Q: The target is a cyclic nucleotide-binding/CBS domain-containing protein from Pseudonocardia.

Target sequence: MSATTTGPPRGPVPVRSVLRSPVGEVEWDRSLRDAARDLAADEIGVLLVVRRHSALGIVSERDLVAAVAAGLDPDDTIVEDAMTTEIVSVDVSAAVTTAAGVMLEAGIRHLLATRDGSPAGIVSIRDVLAAVLEEHGPGNDGNGDSPVPRGTGAA

Starting minibinder: MKKKAKIISDGEKVTFREVVKYLKEYEFVQVDFPTYKKAKEFVRRFKEYYKGDVEFMISFDSKTGRWPVVVQPAPKR

Folding the sequences together gives this model.
């Protein structure tokens, strides 16, 4: 039985407060090696694949691993041919806990954050974890107010 | 000019032929599913059925608990 007491902030933490913007992009006809270089330089781990300002899909570090496993040459493979074509998203107003649930259900570590259906940023499982730890971190009770008294957490 | 959107609230009752027809008439088609697994399976099967250039976005609507899939023509190369 959990003895943890929770003192959430006023209302749920929304995705908009933890997303990373702008979204890194790569053109559809660039090589996988170019995408790999961009991913290595950017700690987020995903890029939107674009053509004429539209998002065609996402290329991730996982996609690069899959391409290597398939024997594809990163200099001769274009990003469009290795990308994930179904983008998984949540609205910027969604709670970070909802985003965490989506990530677990879909088996992914990154989501596109959308505003009115349009790309607004990327939310990562790391950013979700950081937001959850900020709300429930062990040291925060000592420096901040807890709205839930310790006695109520005994159940 | 194309209409903006076709919303299909029960994705398990729409045929791929109907989705392709709507893609010619609307800027995008949204097809809602009760689970992520069904949404992803729709995308996988639709990609096998339709060879035209389309984009897919799967989202989760926390108010309904459903998984809309947006299908949209990709821009020309």
């Amino acid at each position: 039985m959990s003895a943890t007491t929770t003192g959430p902030p006023r209302g749920p933490v929304p995705v908009r407060s933890v997303l990373r913007s702008p979204v890194g992009e790569v053109e559809w006809d660039r090589s996988l090696r170019d995408a790999a270089r961009d991913l290595a330089a950017d700690e987020i781990g995903v890029l939107l694949v674009v053509r004429r300002h539209s998002a065609l899909g996402i290329v991730s570090e996982r996609d690069l691993v899959a391409a290597v496993a398939a024997g594809l040459d990163p200099d001769d493979t274009i990003v469009e041919d290795a990308m994930t074509t179904e983008i998984v998203s949540v609205d910027v107003s969604a709670a970070v806990t909802t985003a965490a649930g989506v990530m677990l259900e879909a088996g992914i570590r990154h989501l596109l954050a959308t505003r009115d259906g349009s790309p607004a940023g990327i939310v990562s499982i790391r950013d979700v974890l950081a937001a959850v730890l900020e709300e429930h971190g062990p040291g925060n009770d000592g420096n901040g107010d807890s709205p839930v008294p310790r006695g109520t957490g005994a159940a | 000019m194309k209409k903006k959107a076709k919303i299909i609230s029960d994705g398990e009752k729409v045929t791929f032929r109907e989705v392709v027809k709507y893609l010619k008439e609307y800027e995008f088609v949204q097809v809602d599913f009760p689970t992520y697994k069904k949404a992803k399976e729709f995308v996988r099967r639709f990609k096998e059925y339709y060879k035209g250039d389309v984009e897919f976005m799967i989202s989760f609507d926390s108010k309904t608990g459903r998984w809309p899939v947006v299908v949209q023509p990709a821009p020309k190369r």

A: Every structure and effect here is computed rather than measured, with outcomes resting on predictions of the interface.

Q: Round one is E55Q. The binder's E55, on strand 3, rests against target L56. Is the variant a weaker or stronger partner?

A: Stronger, the prediction says, so it becomes the parent. Q55 only grazes target S54, A55 and L56, so contacts explain little. Shedding a negative charge may help.

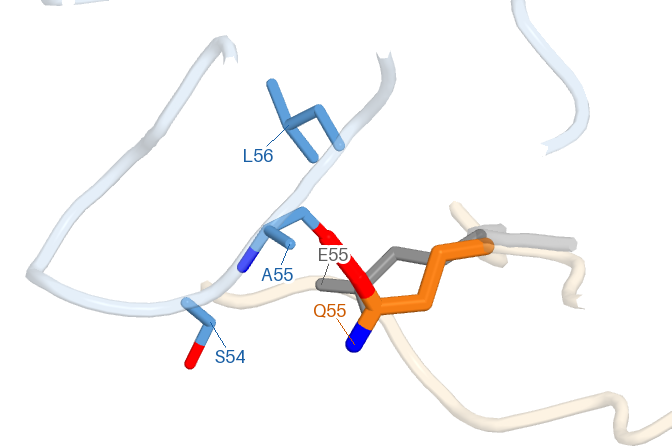
E55Q beside target S54, A55 and L56, with the old side chain gray, the new orange and the target blue. In every panel, a dashed line is a polar contact in that particular model; the discussion ignores those that don't recur across predictions.

Q: Next come V43I, S59D and R77H. V43 brushes target E86, and S59 target S89. Terminal R77 lies against target W28 and R51, hydrogen-bonds to R52 and forms a salt bridge with E80. True or false: these edits strengthen binding.

A: False; predicted binding gets far weaker. I43 packs against target E86 and D59 bonds to S89, but H77 loses R51 and E80. No edit can be singled out here.

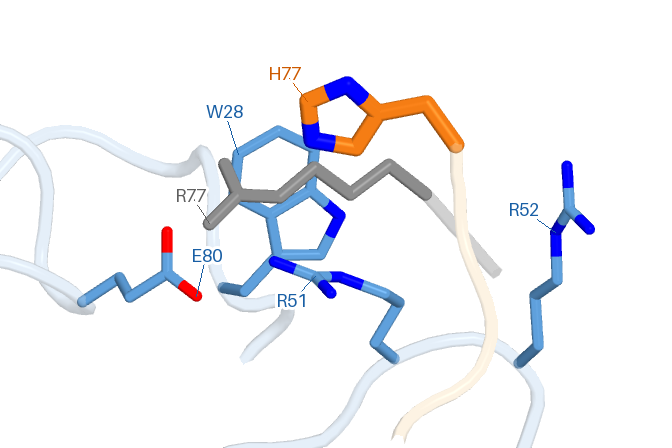
R77H with target W28, R51, R52 and E80.

Q: With K40R, M57S and W67V, does the variant outperform the parent? K40 skims target E86, M57 covers target I87, S89 and T114, and W67 meets target V102 and E105.

A: No, it is predicted to underperform badly, with no reliable bound arrangement. Shrinking two large hydrophobic side chains together may remove too much packing.

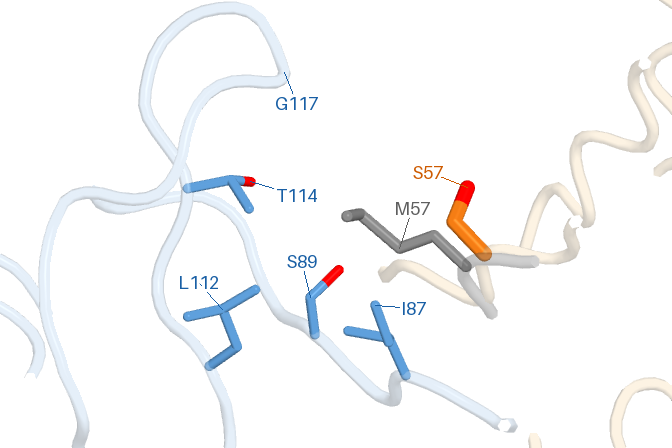
M57S near target I87, S89 and T114.

Q: R77F replaces the arginine that pairs with target E80. True or false: the binder no longer binds as well as the parent.

A: True, it is expected to bind much less well. F77 still lies against target W28, R51 and R52, so a ring apparently cannot substitute for a long, positively charged chain.

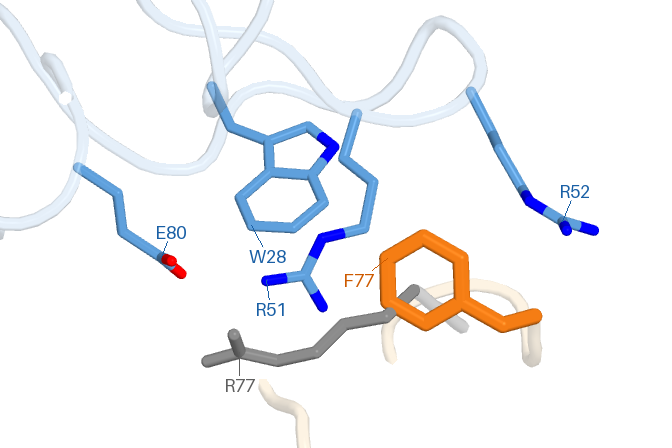
R77F among target W28, R51, R52 and E80.

Q: K76S changes a loop residue whose backbone bonds to target R52. Weaker or stronger?

A: Apparently neither, as modelled, so the parent stays. Serine keeps that bond, which needs no particular side chain.

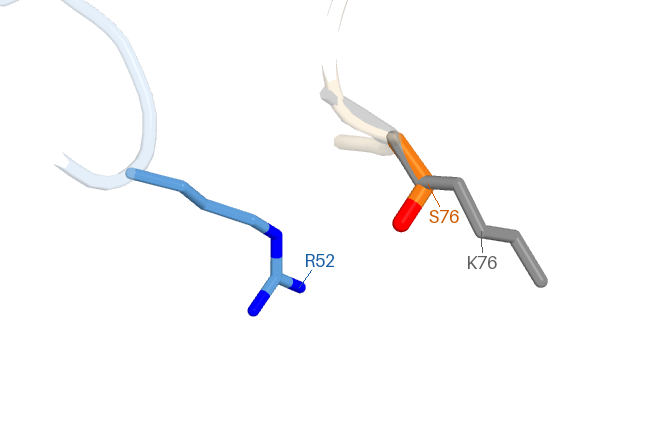
K76S beside target R52.

Q: Now R77H comes alone, at the site touching target W28, R51, R52 and E80. True or false: it strengthens binding.

A: False; computed binding drops sharply. H77 merely grazes target R52, probably being too short and too weakly charged. This edit could by itself account for round two.

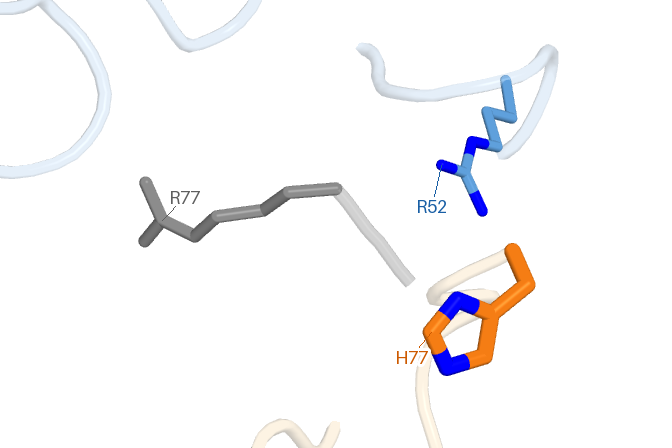
R77H near target R52, with the old binder laid onto the new pose.

Q: What about M57Q, I58V and A74Q? M57 covers target I87, S89 and T114. I58 leans on target E86 and pairs its backbone with I87 and S89, while A74 brushes target R51 and L56. Does this outperform the parent?

A: No, it falls far behind in the prediction. V58 keeps the pairing, Q57 bonds to target S89 and Q74 to target L56's backbone. However, methionine's packing disappears, as do salt bridges to target E86 and R51. The new hydrogen bonds seem poor compensation.

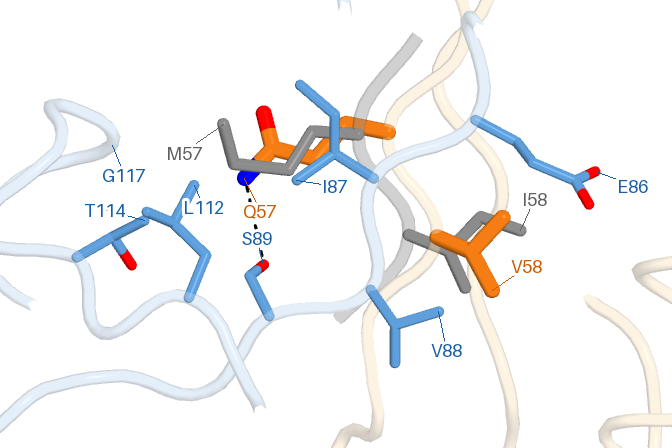
I58V and M57Q along target E86, I87, V88 and S89.

Q: Next are Q55Y, I58V and W67H. Q55 grazes target S54 to L56, I58 pairs with the target strand, and W67 meets target V102 and E105. True or false: it no longer binds as well.

A: False; it is predicted to bind about as well, and the parent stays. Y55 packs against target L56 and M83 and bonds to E80, V58 keeps the pairing, and H67 loses steady contact. Gains and losses may cancel.

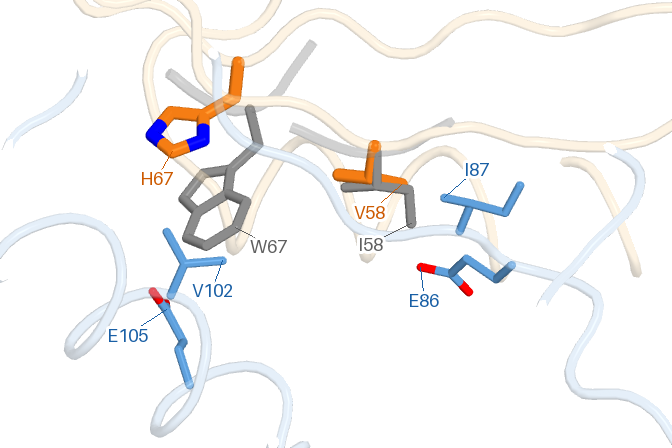
I58V and W67H with target E86, I87, V102 and E105.

Q: Consider K47M, F60L and P75T. K47 bonds to target T85 and forms a salt bridge with E86, F60 sits on target T98 and V102, and P75 contacts target R51, R52 and S54. Weaker or stronger?

A: Far weaker, it appears, with no convincing complex predicted. A charge, an aromatic ring and a rigid proline go together, so the cause is unresolved.

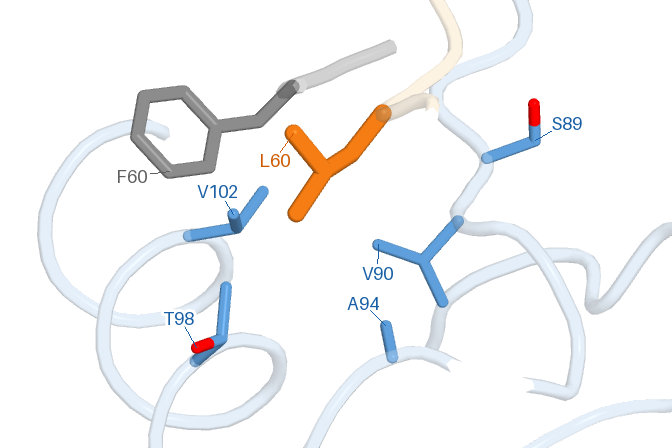
F60L near target V90, T98 and V102.

Q: I58R changes the strand residue beside target E86 that pairs with I87 and S89. True or false: it strengthens binding.

A: False; modelled binding is much weaker, and no dependable pose emerges. Despite the nearby acid, a long charged chain probably fits poorly where a compact hydrophobic one supports the strand pairing.

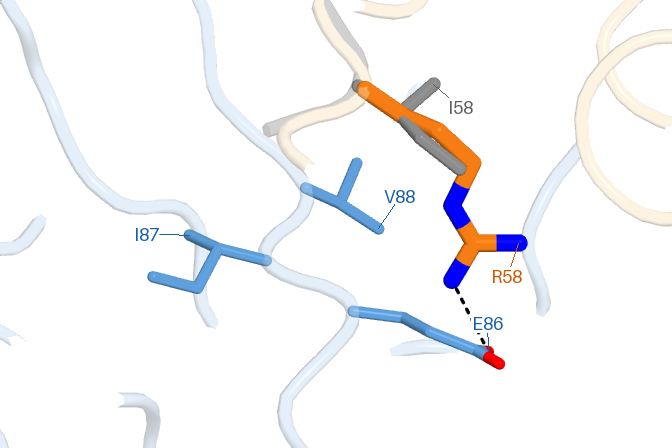
I58R beside target E86, I87 and V88.

Q: R77K alters the arginine contacting target W28, R51, R52 and E80. Does it outperform the parent?

A: No, they are predicted to perform alike, so arginine stays. K77 keeps target W28 and R51 but lacks the bonds to E80 and R52. A long, positive side chain thus seems to matter more than that particular salt bridge.

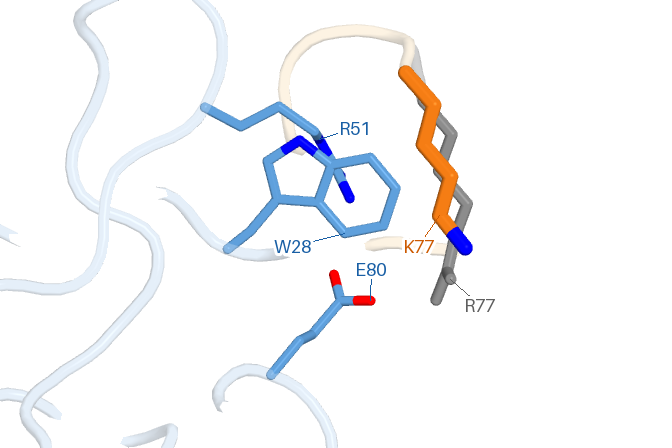
R77K with target W28, R51 and E80.

Q: S62E changes a loop serine that just reaches target T98. True or false: the binder no longer binds as well.

A: False; predicted binding improves, making this the parent. E62 packs against target A94 and T98 and hydrogen-bonds to T98 and the backbone of A95. Glutamate likely spans a gap that serine cannot.

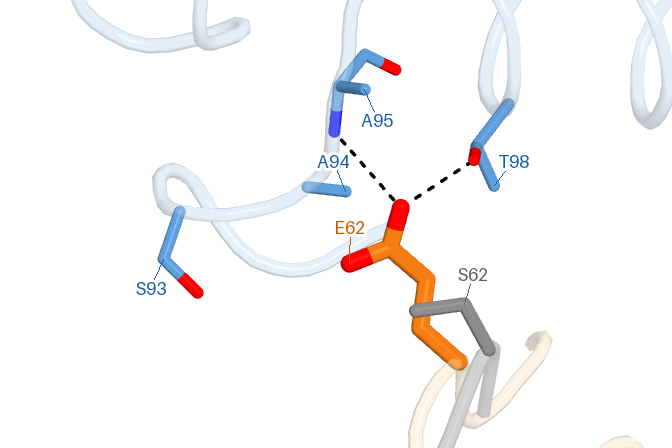
S62E beside target A94, A95 and T98.

Q: K47F replaces the helix lysine bonded to target T85 and E86. Weaker or stronger?

A: Apparently neither, by prediction, and it is not kept. F47 makes no lasting target contact, suggesting the lysine's bonds are dispensable, perhaps because water competes for them.

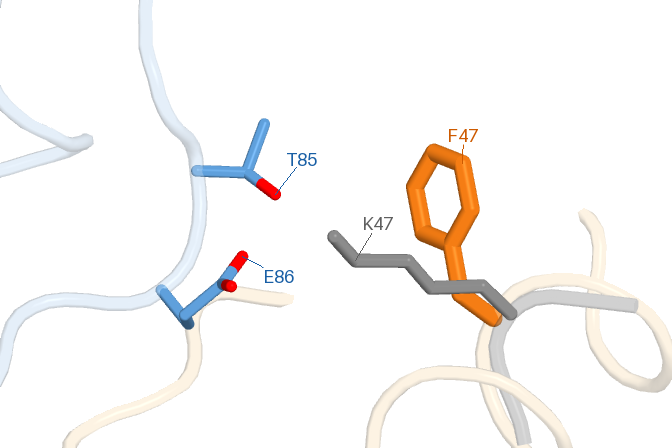
K47F near target T85 and E86.

Q: Take Q55A, F56Y and S59H. Q55 now bonds to the backbone of target A55, F56 rests on target E86 and pairs with I87, and S59 brushes target S89. True or false: these strengthen binding.

A: True, computed binding improves, and all three enter the parent. The new alanine makes little contact, and Y56 keeps phenylalanine's contacts. H59 hydrogen-bonds to target S89 and lies along S89, V90 and D91, while binder F60 gains a backbone bond to S89. Tighter strand pairing is plausible, though no edit is isolated.

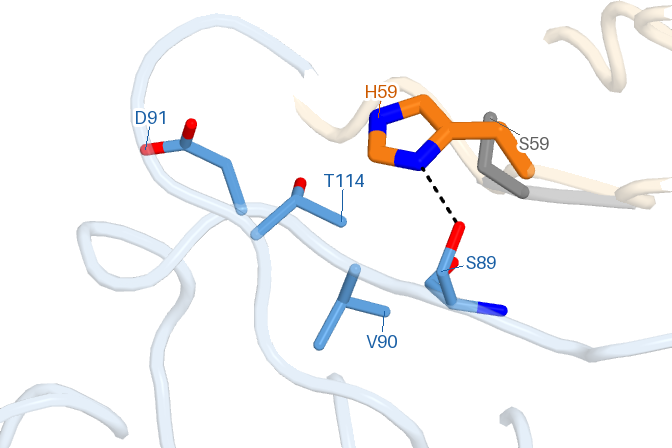
S59H along target S89, V90 and D91.

Q: Then come I58H, F60R and E62Q. I58 and F60 pair with the target strand, F60 also covers target T98 and V102, and E62 bonds to target A95 and T98. Does this outperform the parent?

A: No, it is expected to do far worse. The pairing survives and H58 bonds to target E86, but Q62 loses A95 and T98, touching A94 instead. That loss, or burying polar groups at 58 and 60, may be responsible.

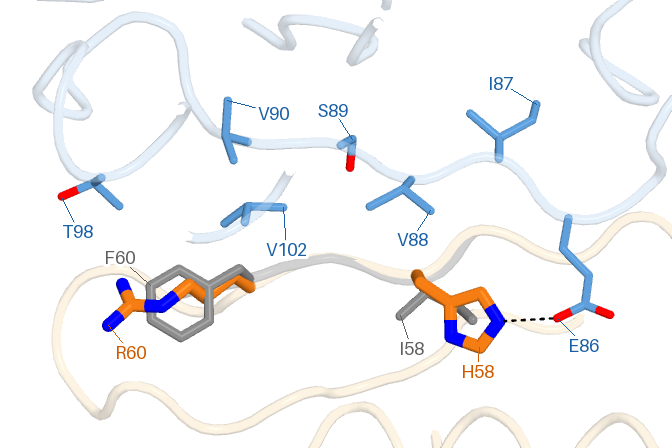
I58H and F60R facing target E86 to V90, T98 and V102.

Q: Now Y36K, E62D and K76Q. Y36 rests on target E105 and A106, E62 grips target A94, A95 and T98, and K76's backbone bonds to target R52. True or false: it no longer binds as well.

A: True, it binds far less well as modelled. K36 and Q76 keep those contacts, whereas D62 touches only target A94. Aspartate may be too short, though losing the tyrosine ring could also count.

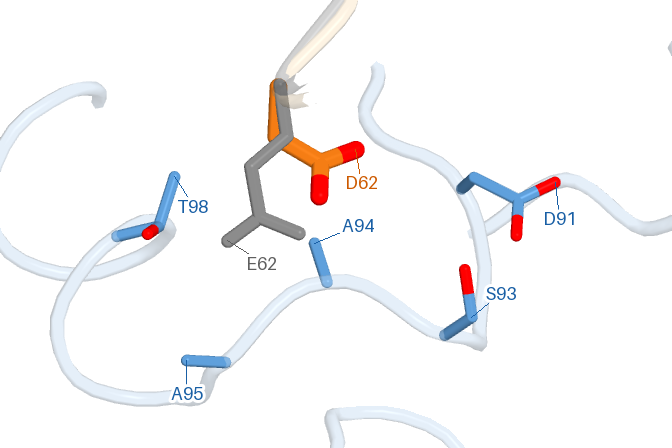
E62D near target A94, A95 and T98.

Q: Which design comes out best?

A: The one from round fourteen, predicted to bind far better than the start, with a confidently modelled interface. Its net edits are E55A, F56Y, S59H and S62E.

Final sequence: MKKKAKIISDGEKVTFREVVKYLKEYEFVQVDFPTYKKAKEFVRRFKEYYKGDVAYMIHFDEKTGRWPVVVQPAPKR

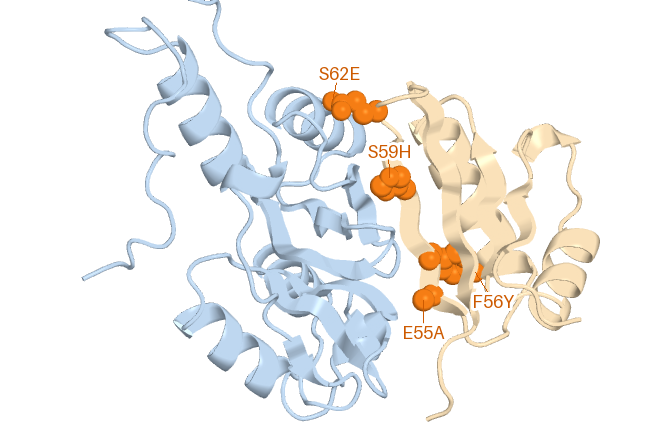
The final complex, target pale blue and binder pale orange, with changed side chains as orange spheres.

Q: What does this target want from a binder?

A: The predictions favor a binder strand, residues 56 to 60, paired with target I87 and S89, with a compact hydrophobic residue at 58. They also favor glutamate at 62, reaching target A95 and T98, and arginine or lysine at 77, beside target W28 and R51. Evidence for M57, H59 and an aromatic ring at 60 comes only from combined edits. Binder positions 47 and 76 look tolerant, and 55 seems better uncharged. The predictions argue against arginine at 58, histidine or phenylalanine at 77 and, less certainly, small or polar residues at 57 and substitutes for glutamate at 62.